# Antibody Fv variants against an Agromyces DUF1330 protein

The starting design was an antibody Fv modelled on a largely helical face of its target, a DUF1330 domain-containing protein from Agromyces.

Target sequence: MCCLLWAQPGLEDDLVAYEDRVLALLPDYGIEVTERIRSDRGPQRPVEVQLYRVPGQALLDAYLADPRRLELAAERDRVVARTELFRVSSP

Starting design: VH: EVQLVQSGAEVKKPGASVKVSCKASGYTTTEALVHWVRQAPGQGLEWIGGILEPLGNTVYRRKFQGRVTMTADTSTSTVYMELSSLRSEDTAVYYCARQEVNPEDVVWGQGTLVTVSS VL: DVQVTQSPSSLSASVGDRVTITCRSSQSIVEYPPFITYSWYLHKPGKAPQLLIYEGSNRASGVPDRFSGSGSGTDFTLTISSLQPEDFATYYCMQSFAMNNTFGQGTKVEIK

Computed backbone of the complex, before any changes:
């Protein structure tokens, strides 16, 4: 899986901190962050690009439903301007 | 190939509880999301909730919160749905549906008729 | 809870007709919009539901190419390009977000 994240203006560091908190939940679901890359570029580019190894759809769905993740929804709304998530594979 | 076999039809009185089982056989993984869906006579499909086995995480539709309990027995690859305080409007065919790795690989049970009558 | 509304509730059609069914969601789960997906199911009396379309536009294995799904945001469409005798059934859309699923009320497709 690939995730692209855009921050609200001036909240790039806060977005990264928010992501630190939600990504800490991933090991409970067997999901591994294989790459995590930060861009220093402006608002036309994502602040962060993340790649995950996901064992299956059921575990991804459970992560997204985790109450600890849902408790952070107000912070997510404050710092994240745009998210894209899509399936990827190695050539 | 995974197959789901549900427990047999049940007739219950109002106020009772029912526990429907859903057993997976054939090739399975250790992690699966099992949904429960019902259809009352003349009505559409209604999602009740789901359980992630083996972890035991559950999500229930708010309408059923407090009356439904889903459990899993990973040693027998069986999931259970218990619905309490039954009413006549709970008369329906109850289905389980199992999803594992791929989103298109959803397998359905044969359905269990639950009849609630005085 | 999310609400999902299908249109029409029923329709009458002849073999060979093009059929279009639409689905609209209330989008009450706004904090995670790119993770909301849509599926289409076919359901006949006495049988388990059959998955036709997953993740908006992907046909499930063994589903004929006359079935197509499209749409974005809150609005999704199932199209049957040339209705066949076996396609007379009730069709459901389903919105999925995380472990939560919500069915539309169904569209009954009847022979004219």

All structures and changes in binding were computed, and none was checked by experiment. Residues are numbered sequentially along each chain, without an antibody numbering scheme.

Both chains gathered around the target helix that begins at Gln57. The heavy chain covered target Gln57, Ala58, Leu59 and Ala62 and reached across to Tyr29. The light-chain CDR3 loop lay against target Asp61, Ala62, Leu64 and Ala65, while its CDR1 spanned Leu64, Arg69, Arg76 and the strand residues Thr83 and Leu85. Light-chain Glu55 formed a salt bridge with target Arg87.

1. Heavy-chain Val101Ser left predicted binding about the same. In CDR3, valine had made a backbone-to-backbone hydrogen bond with target Gln57. Serine only grazed that residue, and heavy-chain Gln99 lost its packing there too, which suggests that these contacts contributed little. The starting design remained the parent, the best design so far and the basis for the next variant.

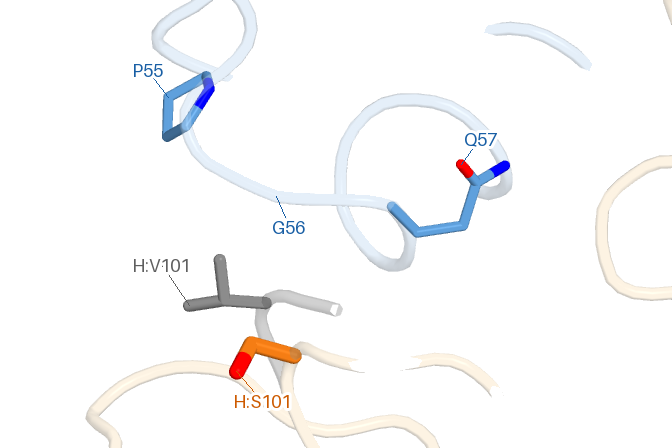
Heavy-chain Val101Ser near target Pro55, Gly56 and Gln57, with the old side chain gray, the new one orange and target residues blue. Throughout, dashed lines are the polar contacts of just the one model drawn; only those that persist from model to model count as bonds in the text.

2. Heavy-chain Val101Leu gave a better predicted binder. In place of valine's backbone bond to target Gln57, leucine lay against Pro55, Gly56 and Leu59, where a loop enters the helix. Its longer nonpolar reach probably outweighed the loss of packing between heavy-chain Gln99 and target Gln57, and between light-chain Tyr32 and target Arg76. This variant became the parent.

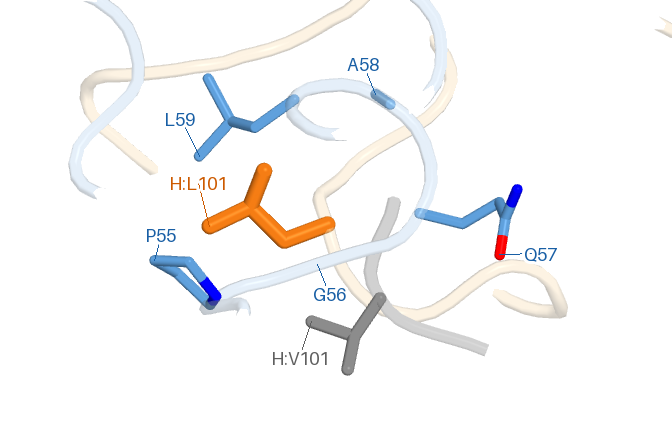
Heavy-chain Val101Leu beside target Pro55 through Leu59.

3. Light-chain Phe35Thr with Ala98Val was computed to be strongly unfavorable. In the parent, Phe35 had rested on target Leu85, and Ala98 on Leu64 and Ala65. The variant could not be placed reliably, so its contacts are unknown. Lost nonpolar surface at position 35 or crowding at 98 could have been responsible.

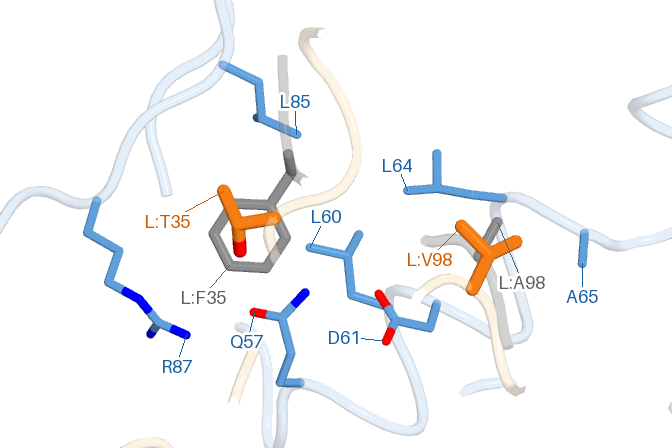
Light-chain Phe35Thr and Ala98Val with target residues including Leu60, Leu64, Ala65 and Leu85.

4. Combining heavy-chain Asn57Met and Leu101Gln produced a poorer predicted binder. Methionine exchanged asparagine's hydrogen bond to target Tyr29 for packing on Ala62 and Ala65. Glutamine stayed against target Gly56 and bonded to the backbone there and at Gln57, but lacked leucine's contacts with Pro55 and Leu59. The new interactions apparently did not repay the old, although either mutation could have caused the decline.

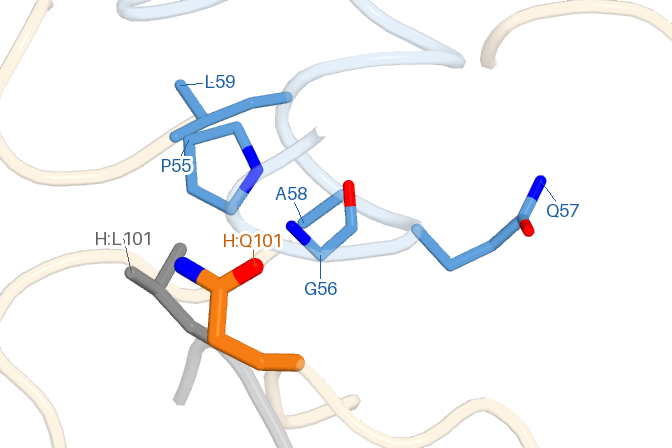
Heavy-chain Leu101Gln beside target Pro55 through Leu59.

5. The variant carrying light-chain Ala98Arg and Met99His was a far poorer predicted binder. The original CDR3 pair had fitted against target Asp61, Ala62, Leu64 and Ala65, and no dependable arrangement emerged for the replacements. A close, alanine-rich helix surface plausibly has little room for a long cation and a polar ring, though their separate effects are unknown.

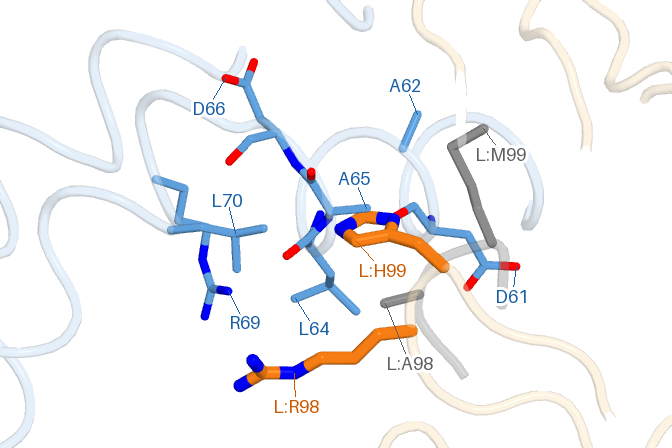
Light-chain Ala98Arg and Met99His, laid onto the parent's pose, near target Asp61, Ala62, Leu64, Ala65 and Arg69.

6. Heavy-chain Leu101Met together with light-chain Met99Trp was computed to be highly unfavorable. The parent's leucine had covered target Pro55, Gly56 and Leu59, and its methionine Asp61, Ala62 and Ala65. The modelled complex was too uncertain to show new contacts. A rigid indole may fit poorly where a flexible methionine followed the helix, but the heavy-chain mutation cannot be excluded as a cause.

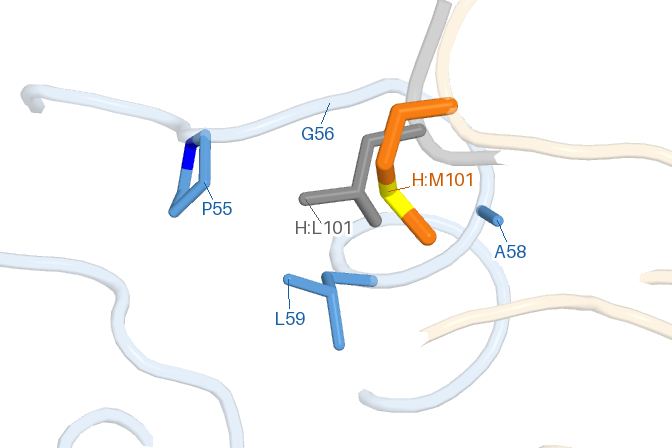
Heavy-chain Leu101Met with target Pro55, Gly56, Ala58 and Leu59.

7. Light-chain Glu55Tyr was predicted to be roughly neutral. The CDR2 salt bridge to target Arg87 gave way to hydrogen bonds and packing with both Arg87 and Gln57. Tyrosine's ring and hydroxyl seem to have compensated for the missing charge. The parent kept its glutamate.

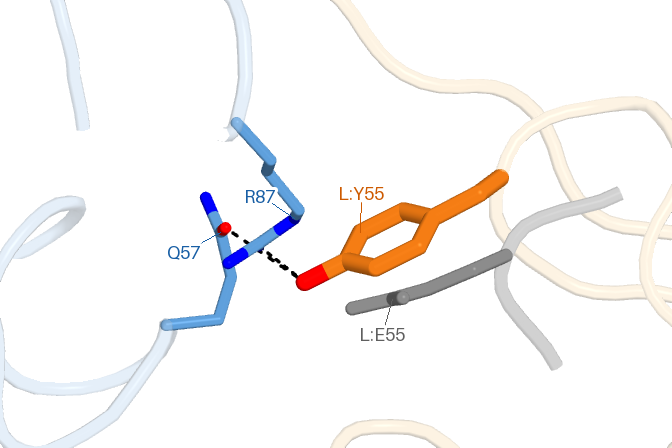
Light-chain Glu55Tyr with target Gln57 and Arg87.

8. Computed binding hardly moved with heavy-chain Leu33Gln. This CDR1 leucine had only brushed target Ala58, whereas glutamine packed against it and hydrogen-bonded to its backbone. The cost of taking an amide out of water, or the accompanying loss of contact between heavy-chain Leu101 and target Pro55, may have cancelled the gain. The mutation was not retained.

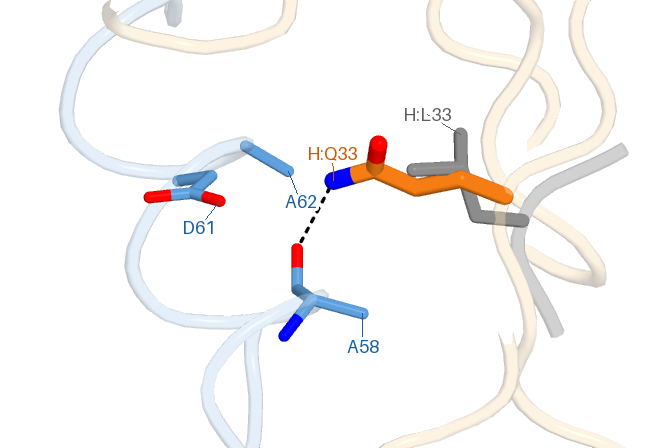
Heavy-chain Leu33Gln near target Ala58, Asp61 and Ala62.

9. Heavy-chain Leu52Phe and light-chain Phe35Leu together made a better predicted binder. In heavy-chain CDR2, phenylalanine settled against target Tyr29, Leu59 and Ala62, which leucine had scarcely reached. Light-chain Leu35 kept the contact with target Leu85 and added Leu60. Nearby, light-chain Glu31 gained packing on target Arg76, and Tyr32 on Leu64 and Thr83. Heavy-chain Leu101 drew away from target Pro55 and Gly56, and light-chain Ala98 from Ala65. Either mutation may have improved the nonpolar fit, and both were carried forward.

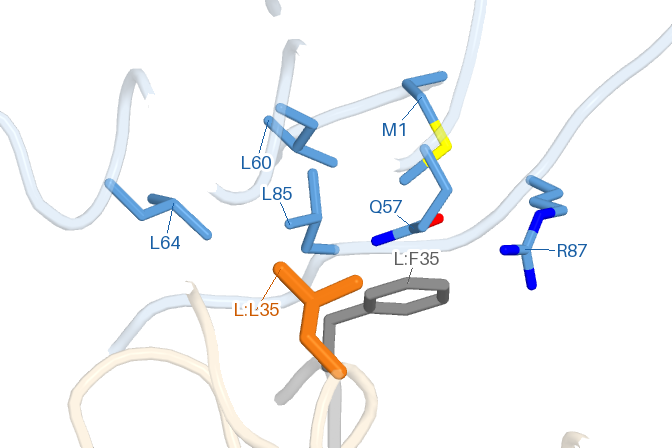
Light-chain Phe35Leu among target residues including Leu60, Leu64 and Leu85.

10. Light-chain Tyr32Thr made little difference to predicted binding. Tyrosine had covered target Leu64, Thr83 and Leu85, while threonine found no lasting partner, and light-chain Glu31 lost its salt bridges to target Arg69 and Arg76. Light-chain Leu35 did pick up target Leu64, but the contacts do not explain why so much loss was tolerated. The parent was unchanged.

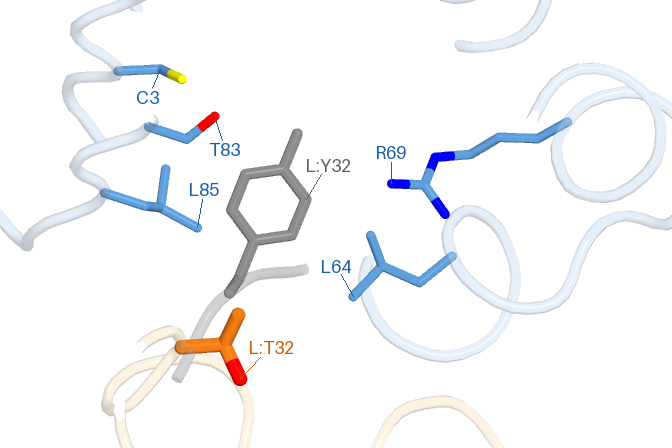
Light-chain Tyr32Thr with target Cys3, Leu64, Arg69, Thr83 and Leu85.

11. Light-chain Pro34Glu was computed to be favorable. Proline had made only glancing contact with target Leu85, whereas glutamate packed against it and hydrogen-bonded to its backbone. An exposed strand backbone offers polar partners that a proline side chain cannot use, and the added bond probably helped, perhaps along with greater freedom in CDR1. The mutation passed into the parent.

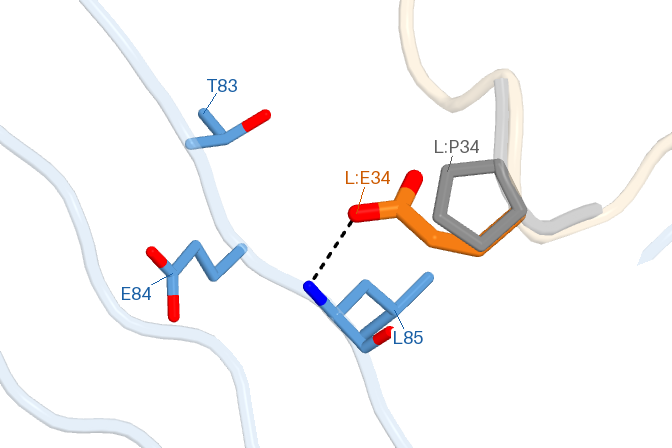
Light-chain Pro34Glu alongside target Thr83, Glu84 and Leu85.

12. Pairing heavy-chain Glu31Gly with light-chain Phe97Tyr yielded a better predicted binder. Glycine gave up most of glutamate's contact with target Leu59, and tyrosine, like phenylalanine, merely skimmed Leu64. Elsewhere, light-chain Glu31 gained a backbone hydrogen bond with target Arg76. That bond, or removing a charge beside a leucine, may have helped, but the direct contacts offer no clear explanation. Both mutations were kept.

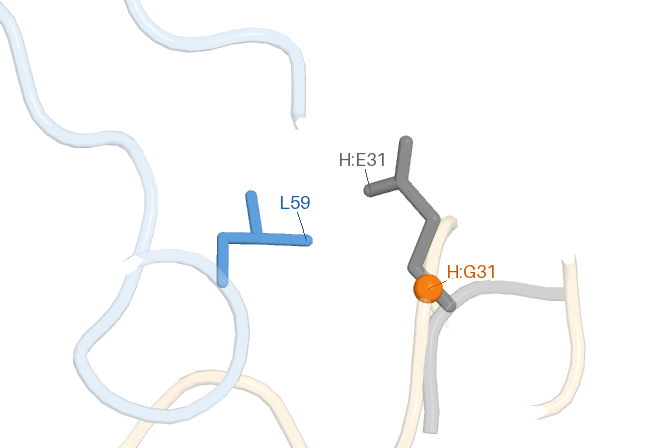
Heavy-chain Glu31Gly next to target Leu59.

13. Light-chain Tyr32Phe plus Glu34Leu was unfavorable in the computation. Phenylalanine preserved the ring's packing on target Leu64, Thr83 and Leu85 but lost Arg76. Leucine moved to target Phe86, giving up glutamate's packing and backbone bond at Leu85. Light-chain Glu31 also lost its backbone bond with target Arg76, and Leu35 its contact with Leu60. Since position 32 had tolerated threonine in an earlier parent, Glu34Leu is the likelier cause, though it was not tested alone.

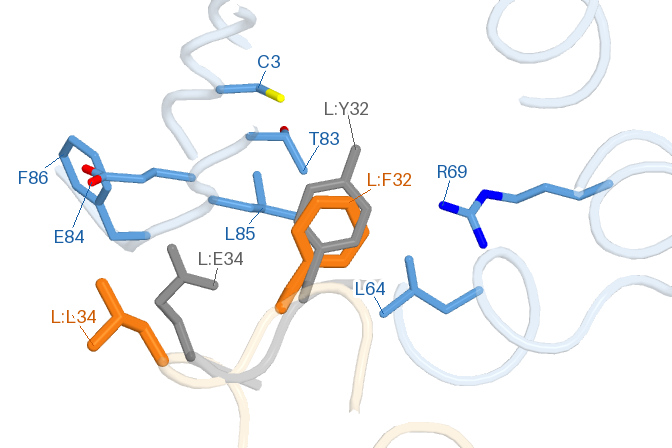
Light-chain Tyr32Phe and Glu34Leu near target Leu64, Arg69 and Thr83 through Phe86.

14. With heavy-chain Gln99Lys, predicted binding stayed about level. The CDR3 glutamine had been at the margin of target Ala58, and lysine only loosely approached Ala58 and Asp61. No salt bridge to the aspartate appeared, which may be why the added charge brought no advantage. Glutamine stayed.

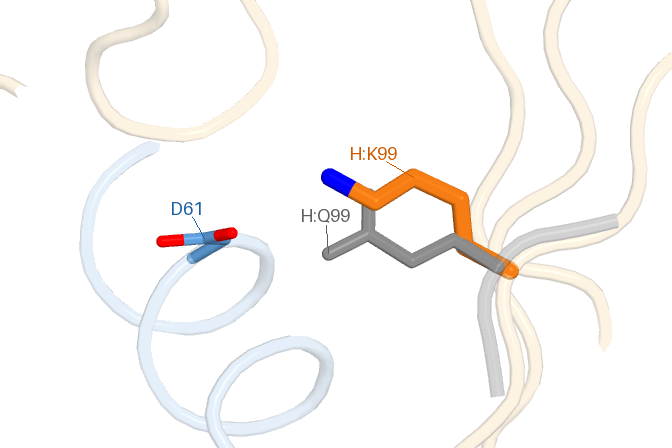
Heavy-chain Gln99Lys near target Asp61.

15. Heavy-chain Thr30Leu and Val59Gln were jointly computed to be about neutral. Neither residue at position 30 engaged the target steadily, while glutamine in CDR2 firmed up valine's faint contact with target Ala65. Both positions appeared peripheral, and neither mutation was adopted.

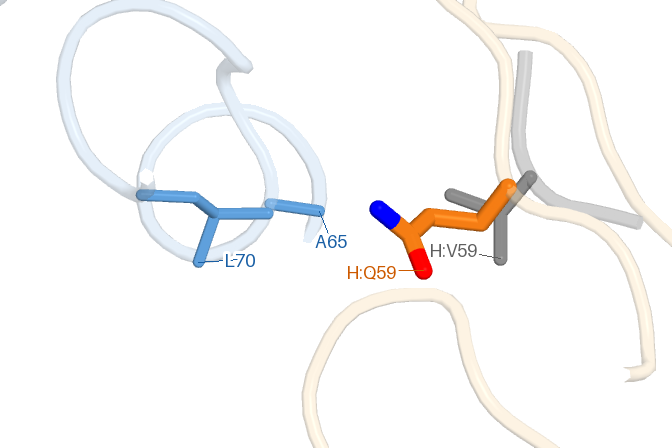
Heavy-chain Val59Gln with target Ala65 and Leu70.

16. Light-chain Glu31Thr with Leu35Ala resulted in a poorer predicted binder. Threonine still touched target Arg76 but lacked the backbone bond there and the salt bridges to Arg69 and Arg76. Alanine was too short to reproduce leucine's packing on target Leu60 and Leu85. Both losses may have mattered, although the salt bridges had disappeared without evident penalty in variant 10.

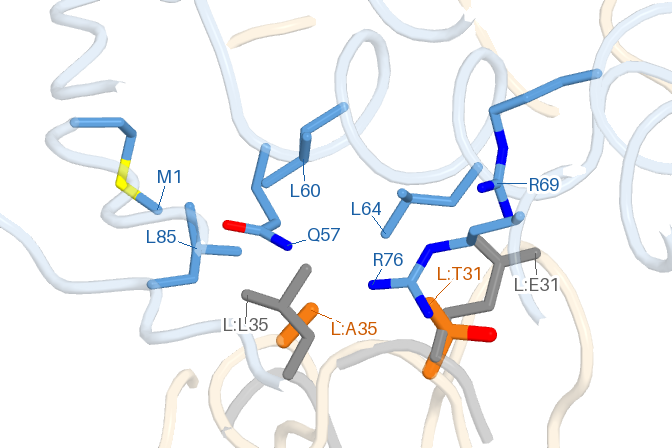
Light-chain Glu31Thr and Leu35Ala with target residues including Leu60, Arg69, Arg76 and Leu85.

17. Light-chain Leu35Ile and Ala98Pro made a much poorer predicted binder. Isoleucine held target Leu85 but lost Leu60, proline added Asp61 to alanine's contact with Leu64, and light-chain Glu31 lost its backbone bond with target Arg76. These modest shifts hardly account for so large a decline. Proline's backbone constraint or isoleucine's branching near the main chain may have strained the loops.

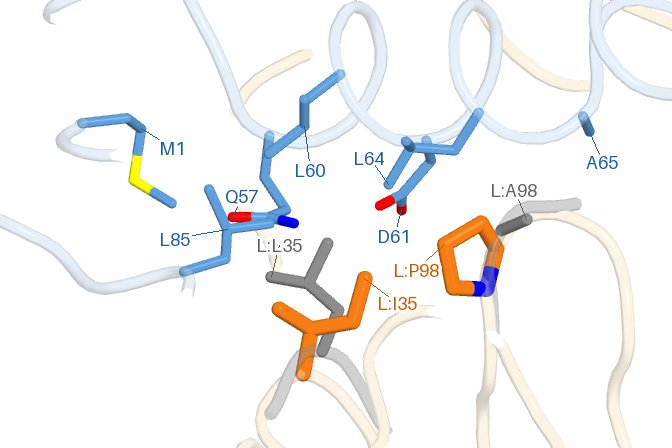
Light-chain Leu35Ile and Ala98Pro with target residues including Leu60, Asp61, Leu64 and Leu85.

Variant 12 ranked highest in the series and was a far better predicted binder than the starting design, with a confidently modelled interface. It carried heavy-chain Glu31Gly, Leu52Phe and Val101Leu, and light-chain Pro34Glu, Phe35Leu and Phe97Tyr.

Final design: VH: EVQLVQSGAEVKKPGASVKVSCKASGYTTTGALVHWVRQAPGQGLEWIGGIFEPLGNTVYRRKFQGRVTMTADTSTSTVYMELSSLRSEDTAVYYCARQELNPEDVVWGQGTLVTVSS VL: DVQVTQSPSSLSASVGDRVTITCRSSQSIVEYPELITYSWYLHKPGKAPQLLIYEGSNRASGVPDRFSGSGSGTDFTLTISSLQPEDFATYYCMQSYAMNNTFGQGTKVEIK

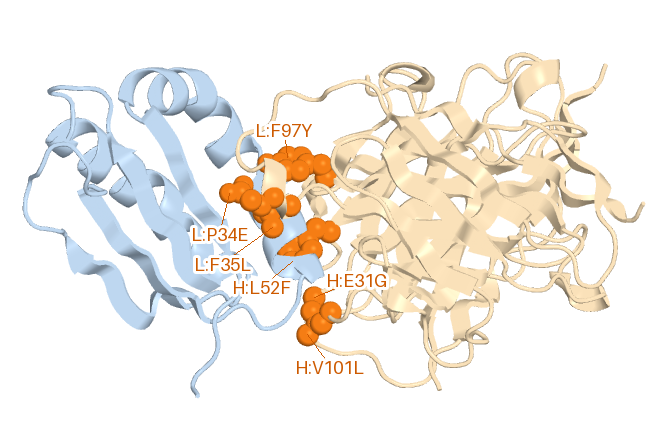
The whole final complex, with the target pale blue, the binder pale orange and side chains that differ from the start as orange spheres.

The predictions favored well-fitted nonpolar packing along the target helix, with polar contacts around it. On the heavy chain, this meant leucine at 101 against target Gly56 and Leu59, phenylalanine at 52 against Tyr29, Leu59 and Ala62, and a retained asparagine at 57 bonding to Tyr29. On the light chain, it meant leucine at 35 against target Leu60 and Leu85, a small alanine at 98 and a flexible methionine at 99 on the helix, and glutamate at 34 reaching the Leu85 backbone. Only heavy-chain Leu101 and light-chain Glu34 showed their predicted benefit as single mutations. Light-chain Glu31 and Glu55 complemented the target's arginines, although their salt bridges appeared replaceable.

The changes to avoid, all inferred from paired mutations, were shrinking light-chain 35 or branching it near the backbone, removing the polar group at light-chain 34, and replacing leucine at heavy-chain 101. Above all, the predictions favored leaving light-chain Ala98 and Met99 alone, since every large decline included a bulkier or more rigid residue at one or both.